The target was a DUF4259 domain-containing protein from Sphingomonadales, with this sequence: MADIWIQGSFAFRCTAAECALIEEVANAGYALANDDAPDPPSAALLAAFPPDDANARWSGFREAFNDPEFPTIGADFIAETCPDDPSARIVCFASMDDFDAAAIAVVIQRCCPETLAKGPIGFEWAMTCSKPRIGEFGGGWCAIFADRIEIDATNEALSRALAGDGN

The starting design was a 67-residue minibinder: SRRARRLGLSDDEYSALFKIAMRALLRLFFSDDSDDSDDRSNSSYGAGYFFAALQDLFQSALAAFRR

Structure prediction before any mutation:
């Protein structure tokens, strides 16, 4: 059986506070996905993901993701300090198998408002197959703005073009 | 992770090795960058192009782990 891999890797500069919030989001998402109790959410997390239901403080967090049962960040995440600026971080998202552009984009948009005020953050991904097959190859891009997220993929764009939408 | 299972690794082992590779990748591309660019999209570095390097760095970390 052929495997389909969604693969991506990108990095950007953000604040230490934004980085810390991404780390909290990643830890909480992992705990919730395993039906474990996460650490109590910080004020920053609740501000970024306001509860929809006063009796369920994680409700806004869960509903921000396409699959609320698995509100995970969709990649591995690391951060490095910036020697020239102790208030900044270089952060990297990457996955070689299950890169989830939509989850990554919402996490960055909600956690990085100061960075997004300076300009958008963009990334690309690839879809590859372990065996050569027609229609199991492609990729996409995402641009994250303070007020919106734009995502498109090559097979969706091709499908629109063949149906006549692109002209 | 599906890739962890294919390699005979726990999810924790795979994640740790992959993060070693990610950190090495960042050091290659960001440690000496001192440019003062007028680029208005200045919040992103090195989008997407270094995937083959990441795979090579991961294989190096995996080989060291299996020794």
């Amino acid at each position: 059986m052929a495997d389909i891999w969604i693969q991506g890797s990108f990095a950007f500069r953000c604040t230490a506070a934004e980085c810390a919030l991404i780390e909290e989001v990643a830890n909480a998402g992992y705990a919730l996905a395993n039906d474990d109790a996460p650490d109590p959410p910080s004020a920053a997390l609740l501000a970024a993901f306001p509860p929809d239901d006063a009796n369920a403080r994680w409700s806004g967090f869960r509903e921000a993701f396409n699959d609320p049962e698995f509100p995970t960040i969709g990649a591995d995440f690391i951060a490095e300090t910036c020697p020239d600026d102790p208030s900044a971080r270089i952060v990297c998202f990457a996955s070689m198998d299950d890169f989830d552009a939509a989850a990554i984009a919402v996490v960055i948009q909600r956690c990085c408002p100061e960075t997004l005020a300076k300009g958008p953050i963009g990334f690309e991904w690839a879809m590859t197959c372990s065996k050569p097959r027609i229609g199991e190859f492609g990729g996409g891009w995402c641009a994250i703005f303070a007020d919106r997220i734009e995502i498109d993929a090559t097979n969706e764009a091709l499908s629109r073009a063949l149906a006549g939408d692109g002209n | 992770s599906r890739r962890a299972r294919r390699l005979g690794l726990s999810d924790d082992e795979y994640s740790a090795l992959f993060k070693i590779a990610m950190r090495a990748l960042l050091r290659l591309f960001f440690s000496d960058d001192s440019d003062d660019s007028d680029d208005r999209s200045n919040s992103s570095y090195g989008a997407g192009y270094f995937f083959a390097a990441l795979q090579d760095l991961f294989q190096s970390a995996l080989a060291a782990f299996r020794r």

The site was a sheet of target strands and their adjoining loops. The binder's first helix met the target's Trp5, Met96 and Asp97. Its second lay across the target's Ile78, Ile90, Cys92 and Ala94, near the acidic Asp76 and Glu80. A long loop led to the third helix, which touched the target's Gln7 and Met96. All structures and binding changes described here are a computational model's predictions, not observations. Each design was compared with its parent, the best design up to that point.

The first design made the replacements Arg2→Lys/Arg3→Glu/Asn42→Gln. Arg2 had formed a salt bridge with the target's Asp98, Arg3 had hydrogen-bonded to the backbone of its Met96, and Asn42 had no steady contact. The variant was predicted to gain affinity and became the parent. Both of those bonds disappeared, as did the salt bridge from binder Arg6 to target Asp3. However, Lys2 and Glu3 both rested against the target's Trp5 and Asp97, and Gln42 grazed its Ala11, Phe12 and Ile121. Closer packing may have outweighed the lost bonds, though no single replacement could be credited.

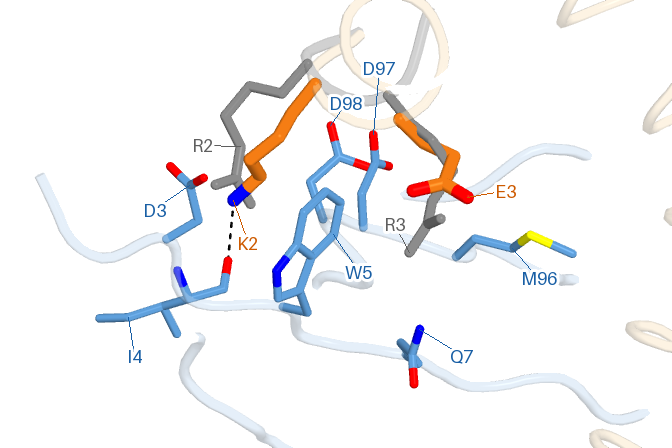
Arg2→Lys/Arg3→Glu near the target's Trp5, Met96, Asp97 and Asp98, with old side chains gray, new ones orange and target residues blue. In every panel, a dashed line is a polar contact in that particular model; the text follows the consensus of the predictions, so the two can differ.

Tyr14→Trp/Phe58→Trp enlarged two aromatics beside the target's Met96, which Tyr14 had brushed and Phe58 had packed against. Scoring placed the design far below the parent in predicted binding. The model found no reliable binding arrangement. The larger rings may have crowded this area, but either could have been responsible.

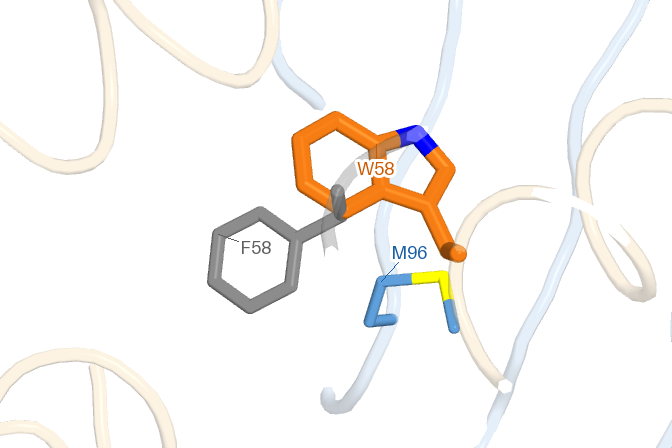
Phe58→Trp beside the target's Met96.

In Phe30→Tyr/Asp32→Arg/Asp36→Leu, only Phe30 had held steady contacts, with the target's Ala11 and Ile90. The predicted effect on binding was detrimental. Tyr30 kept Ile90 but left Ala11 for the target's Cys82 and Pro83, and hydrogen-bonded to its Asp84. Leu36 skimmed the target's Arg13 and Ile90, while Arg32 found no partner. The hydroxyl may have drawn the ring from a better nonpolar seat, although the loop replacements could also have mattered.

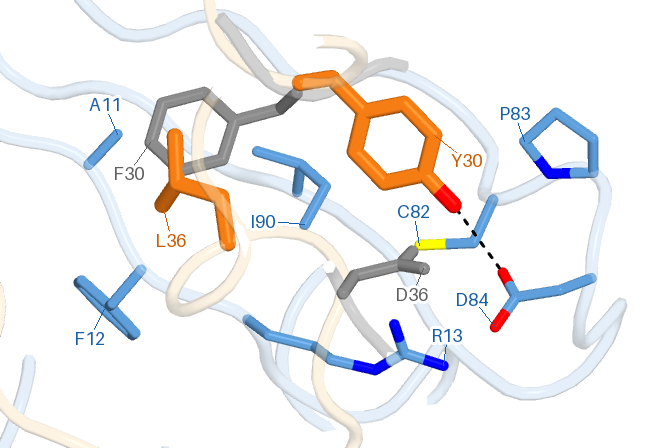
Phe30→Tyr/Asp36→Leu with the target's Ala11, Arg13, Asp84 and Ile90.

Phe58→Ala removed the ring lying against the target's Met96. This alone badly hurt predicted binding, and no dependable complex emerged. Methionine packs well against aromatic rings, and alanine probably left a gap there or weakened the packing between the binder's own helices.

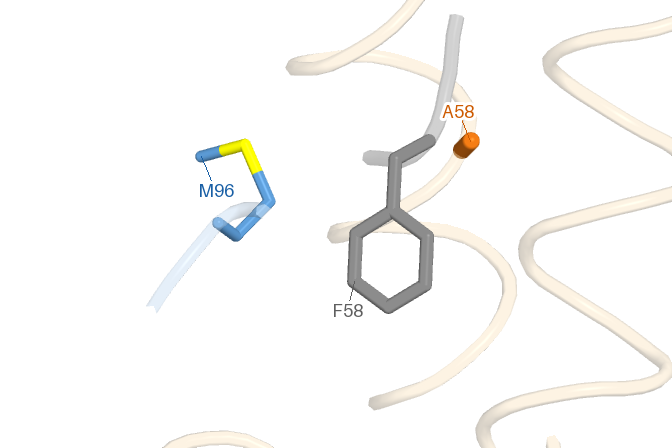
Phe58→Ala next to the target's Met96.

Asp36→Gln/Leu54→Gly changed a loop residue without steady contacts and a third-helix leucine that lightly touched the target's Ser9 and Ala94. The variant was expected to lose a great deal of affinity, and it could not be placed with confidence. Glycine was the likelier cause, since it removes nonpolar bulk and tends to destabilize helices.

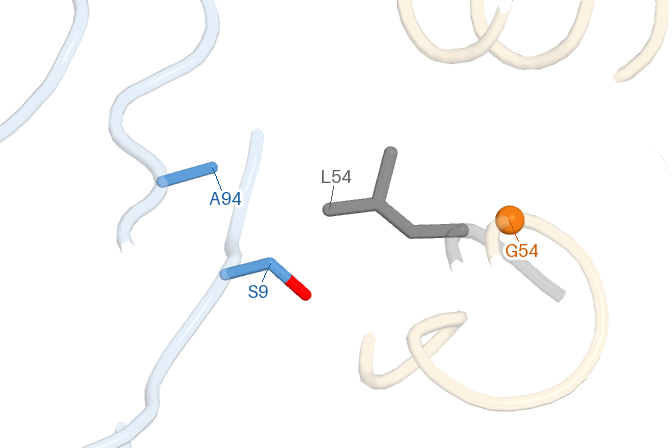
Leu54→Gly near the target's Ser9 and Ala94.

Tyr14→His/Lys19→Arg/Phe30→Arg altered the second helix, where the old residues had touched the target's Met96, Ile78, and Ala11 and Ile90, respectively. Its computed binding fell far below the parent's, with no trustworthy pose. A charge in Phe30's nonpolar seat was a plausible cause, but the replacements were not separated.

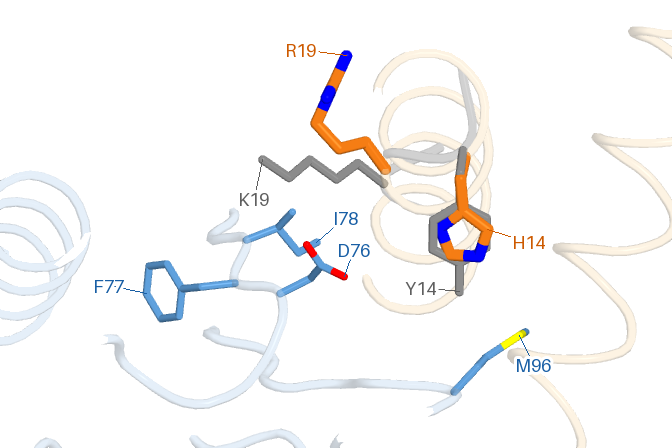
Lys19→Arg/Tyr14→His laid onto the parent's pose, near the target's Ile78 and Met96.

Glu3→Arg restored the starting residue at a position that packed against the target's Trp5, Met96 and Asp97. The model judged it harmful to binding. Arg3 regained its hydrogen bond to the Met96 backbone, and binder Arg6 again paired with target Asp3, but Lys2 lost its packing and backbone hydrogen bond with the target's Asp97. Glutamate was thus preferred even beside an acidic loop, perhaps because it let the start of the helix sit better. Charge alone would have suggested the opposite.

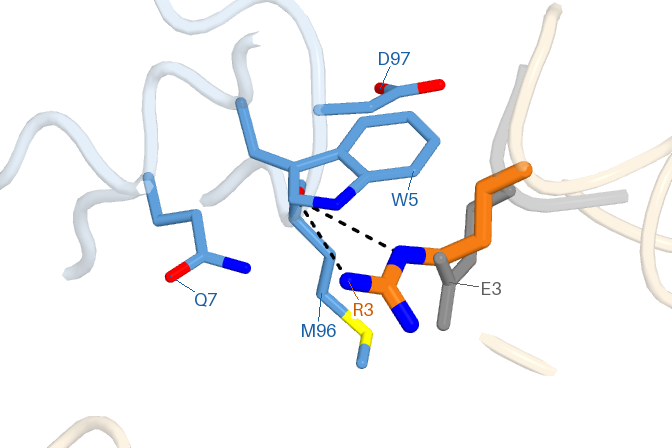
Glu3→Arg among the target's Trp5, Gln7, Met96 and Asp97.

Met22→Glu/Phe30→Tyr/Phe51→Arg involved three nonpolar contacts. Met22 had spread over the target's Asp76, Phe77, Ile78, Cys92 and Ala94, Phe30 over its Ala11 and Ile90, and Phe51 over its Gln7, Gly8, Ser9 and Met96. Predicted binding suffered heavily, and the model settled on no convincing complex. Burying two charges without good partners was probably costly, because charged groups must shed water to enter an interface.

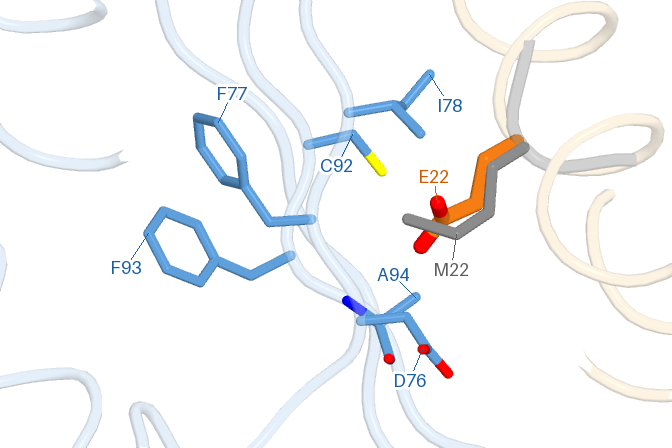
Met22→Glu superposed on the parent's pose, with the target's Asp76, Ile78, Cys92 and Ala94.

Phe51→Glu changed only the ring covering the target's Gln7, Gly8, Ser9 and Met96. The variant was predicted to lose much of its affinity and had no reliable pose. Glycine leaves a flat patch on a strand, which a phenyl ring can cover and a carboxylate presumably could not.

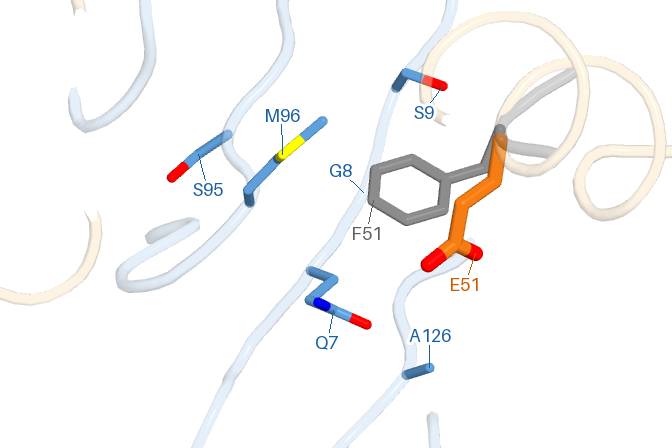
Phe51→Glu laid onto the parent's pose, facing the target's Gln7, Gly8, Ser9 and Met96.

Next came Asp32→Glu/Phe50→Met/Leu54→Phe. Asp32 had no steady partner, Phe50 lay along the target's Ser9, Phe10 and Ala11, and Leu54 just reached its Ser9 and Ala94. This design ranked far beneath the parent in modelled binding, and its placement was uncertain. Both helix positions stayed hydrophobic, so side-chain shape may have mattered as well as greasiness.

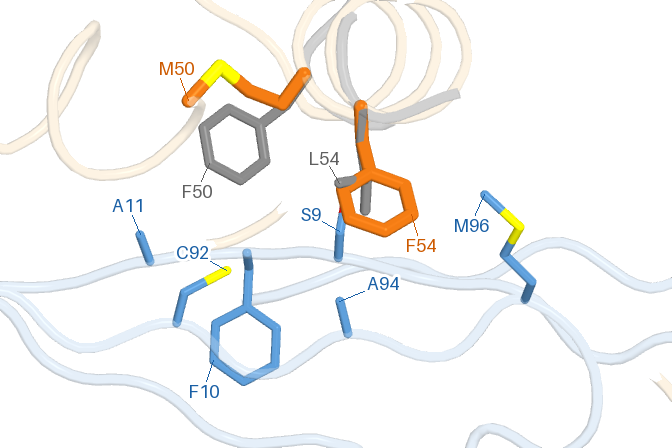
Phe50→Met/Leu54→Phe superposed on the parent's pose, over the target's Ser9, Phe10, Ala11 and Ala94.

In Arg40→Asn/Phe51→Tyr/Leu54→Tyr, Arg40 had grazed the target's Arg13, Phe51 had covered its Gln7 to Ser9 and Met96, and Leu54 had brushed its Ser9 and Ala94. The computed verdict was strongly unfavorable, with no credible bound structure. Two tyrosines a helical turn apart may have brought too much bulk and polarity to a close-fitting surface.

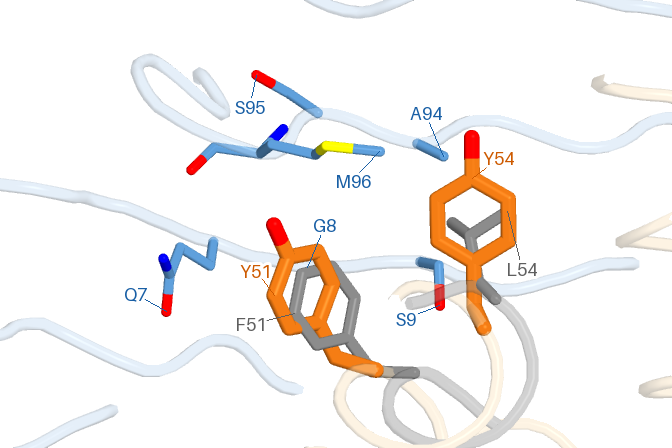
Phe51→Tyr/Leu54→Tyr near the target's Gln7, Ser9, Ala94 and Met96.

Gly46→Ser changed a loop residue just before the third helix that had no steady target contact. It helped predicted binding, and this design became the parent. Ser46 made no steady contact either, but binder Gln42 gained a hydrogen bond to the backbone of target Ala11. Serine is less flexible than glycine and may have steadied the loop against that strand.

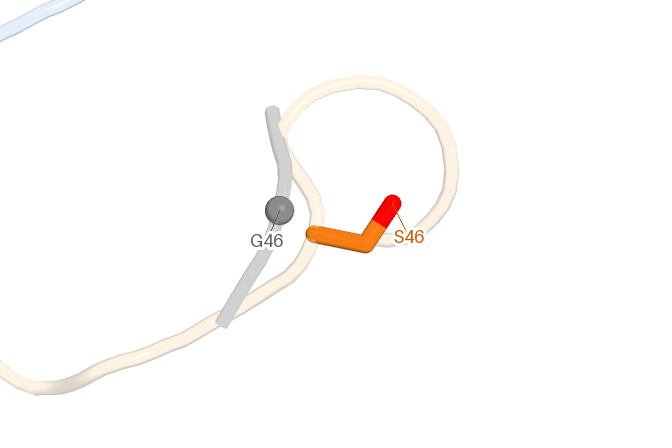
Gly46→Ser, with no target residue close enough to be drawn.

Ser41→Leu replaced a loop residue whose backbone hydrogen-bonded to that of the target's Arg13. The variant was expected to lose affinity. Leu41 packed against the target's Ala11, and binder Asp38 formed a salt bridge with Arg13, but the backbone pairing vanished. So did the bond from binder Gln42 to target Gly122 and the packing of binder Ala47 on target Glu124. Leucine apparently rearranged the loop, costing more than its new contact repaid.

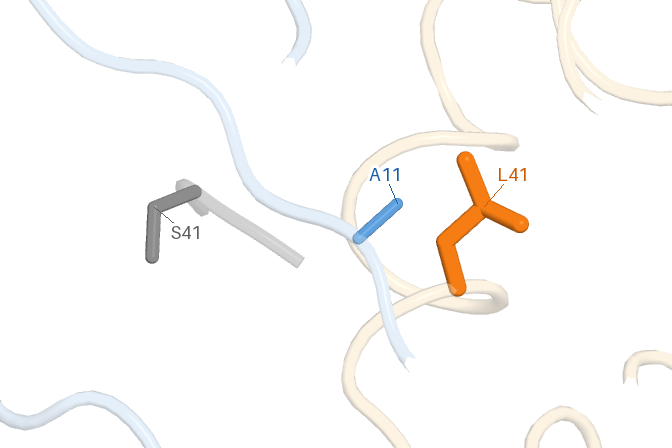
Ser41→Leu beside the target's Ala11, with the parent laid onto the new pose.

Asp33→Ala/Gly48→Pro/Leu62→Val changed three residues with no steady target contacts. Scoring put its predicted binding below the parent's. The new residues also lacked contacts, yet binder Ser41 lost its backbone pairing with target Arg13, and Gln42 lost its hold on the target's Ala11 and Phe12. The effect seemed indirect, possibly from proline constraining the start of the third helix.

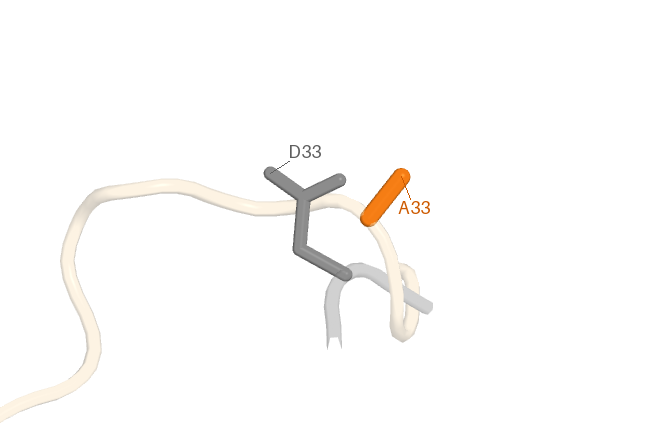
Asp33→Ala, with no target residue within drawing range.

In Asp39→Ser/Phe51→Tyr/Phe58→Met, Asp39 had skimmed the target's Lys118, Phe51 had covered its Gln7, Gly8 and Met96, and Phe58 had also leaned on Met96. The predicted effect was severely detrimental. Tyr51 hydrogen-bonded to the target's Gln7 and Ser9 but left Gly8, Met58 scarcely reached Met96, and Ser39 had no steady contact. Binder Ser41 and Gln42 again lost contacts with the target's strand. New hydrogen bonds apparently did not make up for poorer packing and a loosened loop.

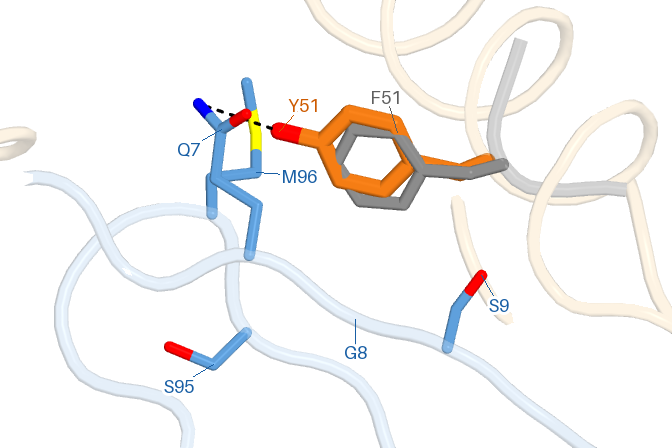
Phe51→Tyr with the target's Gln7, Gly8, Ser9 and Met96.

Glu3→Phe/Met22→Glu/Asp33→Ala changed Glu3, against the target's Trp5, Met96 and Asp97, and Met22, bedded on the strands around its Ile78 and Cys92, along with Asp33, which had no steady partner. The combination greatly weakened predicted binding and gave no dependable pose. Glu22 was again a suspect, placing a negative charge on a mostly nonpolar patch beside target Asp76, though it was never tested alone.

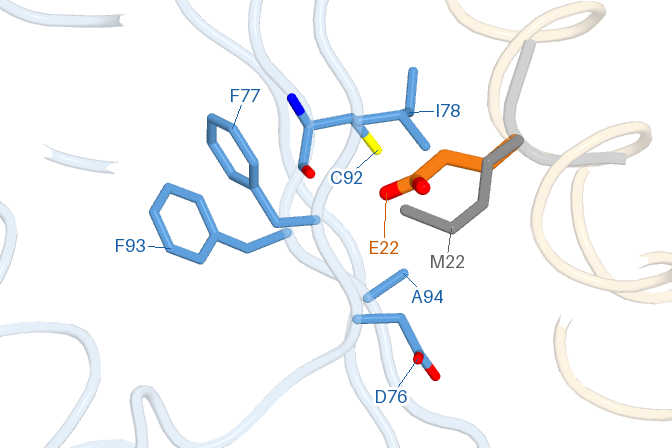
Met22→Glu laid onto the parent's pose, amid the target's Asp76, Phe77, Ile78 and Cys92.

In Lys2→Asn/Tyr14→Phe/Asp36→Ala, Lys2 had hydrogen-bonded to the backbone of target Ile4 and engaged the target's Trp5 and Asp97. Tyr14 had brushed its Met96, and Asp36 had no steady contact. A large loss of affinity was predicted. The binder shifted, none of the new residues held a contact, and binder Glu3 and Arg6 came away from Trp5. Asparagine may have been too short to moor the first helix as lysine and arginine had.

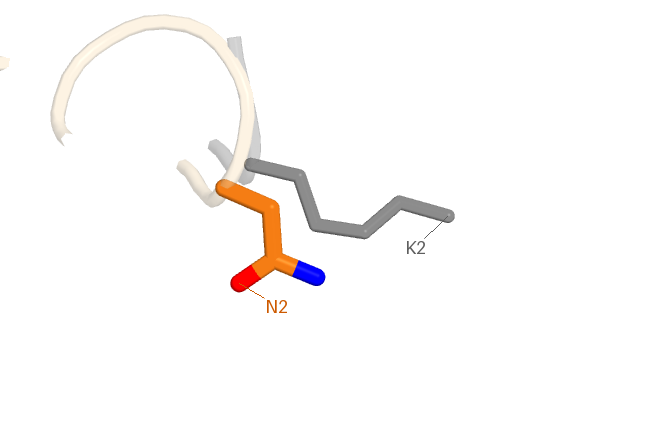
Lys2→Asn with the parent laid onto the new pose and no target residue close enough to be drawn.

Ser15→Arg/Ala61→Ile changed two helical residues with no steady contacts in the parent, although Ser15 had hydrogen-bonded to target Asp76 in the starting design. Its computed binding ranked above the parent's, and it was kept. Arg15 formed a salt bridge with Asp76, and binder Gln55 packed against target Met96. The long, positive side chain plausibly suited this acidic rim, though Ile61, which had no steady target contact, may have helped indirectly.

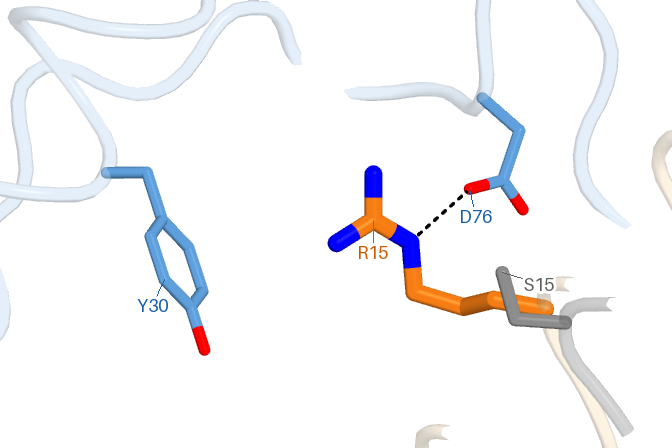
Ser15→Arg with the target's Tyr30 and Asp76.

That design was the best overall, with a confidently modelled interface and far better predicted binding than the start. It carried Arg2→Lys/Arg3→Glu/Ser15→Arg/Asn42→Gln/Gly46→Ser/Ala61→Ile: SKEARRLGLSDDEYRALFKIAMRALLRLFFSDDSDDSDDRSQSSYSAGYFFAALQDLFQSILAAFRR

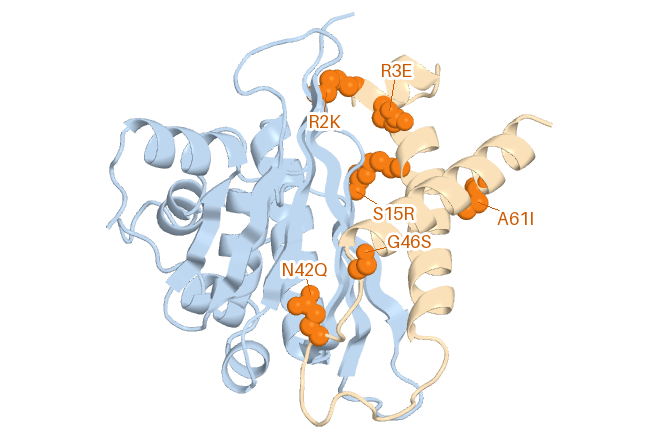
The final complex, with the target pale blue, the binder pale orange and side chains that differ from the start as orange spheres.

The predictions favored a close-fitting nonpolar center. The binder's Phe18, Met22, Leu26 and Phe30 covered the target's strands around Ile78, Ile90, Cys92 and Ala94, while its Phe50, Phe51 and Phe58 covered the target's Gln7 to Ala11 and Met96. Single replacements supported the rings at 51 and 58 most directly. The case for Met22, Phe30, Phe50 and Leu54 came from combinations, and Phe18 and Leu26 were never varied.

At the edges, the favored binder had long positive side chains, with Arg15 facing the target's Asp76, and Arg23 and Arg27 facing its Glu80. Lysine at 2 and glutamate at 3 suited the target's Trp5 and Asp97. Serines at 41 and 46, with glutamine at 42, accompanied a loop hydrogen-bonded to the backbone of the target's Ala11 and Arg13. The predictions argued against putting charges or hydroxyls in the nonpolar center, resizing its side chains, or disturbing that loop, even in exchange for a new hydrogen bond or salt bridge.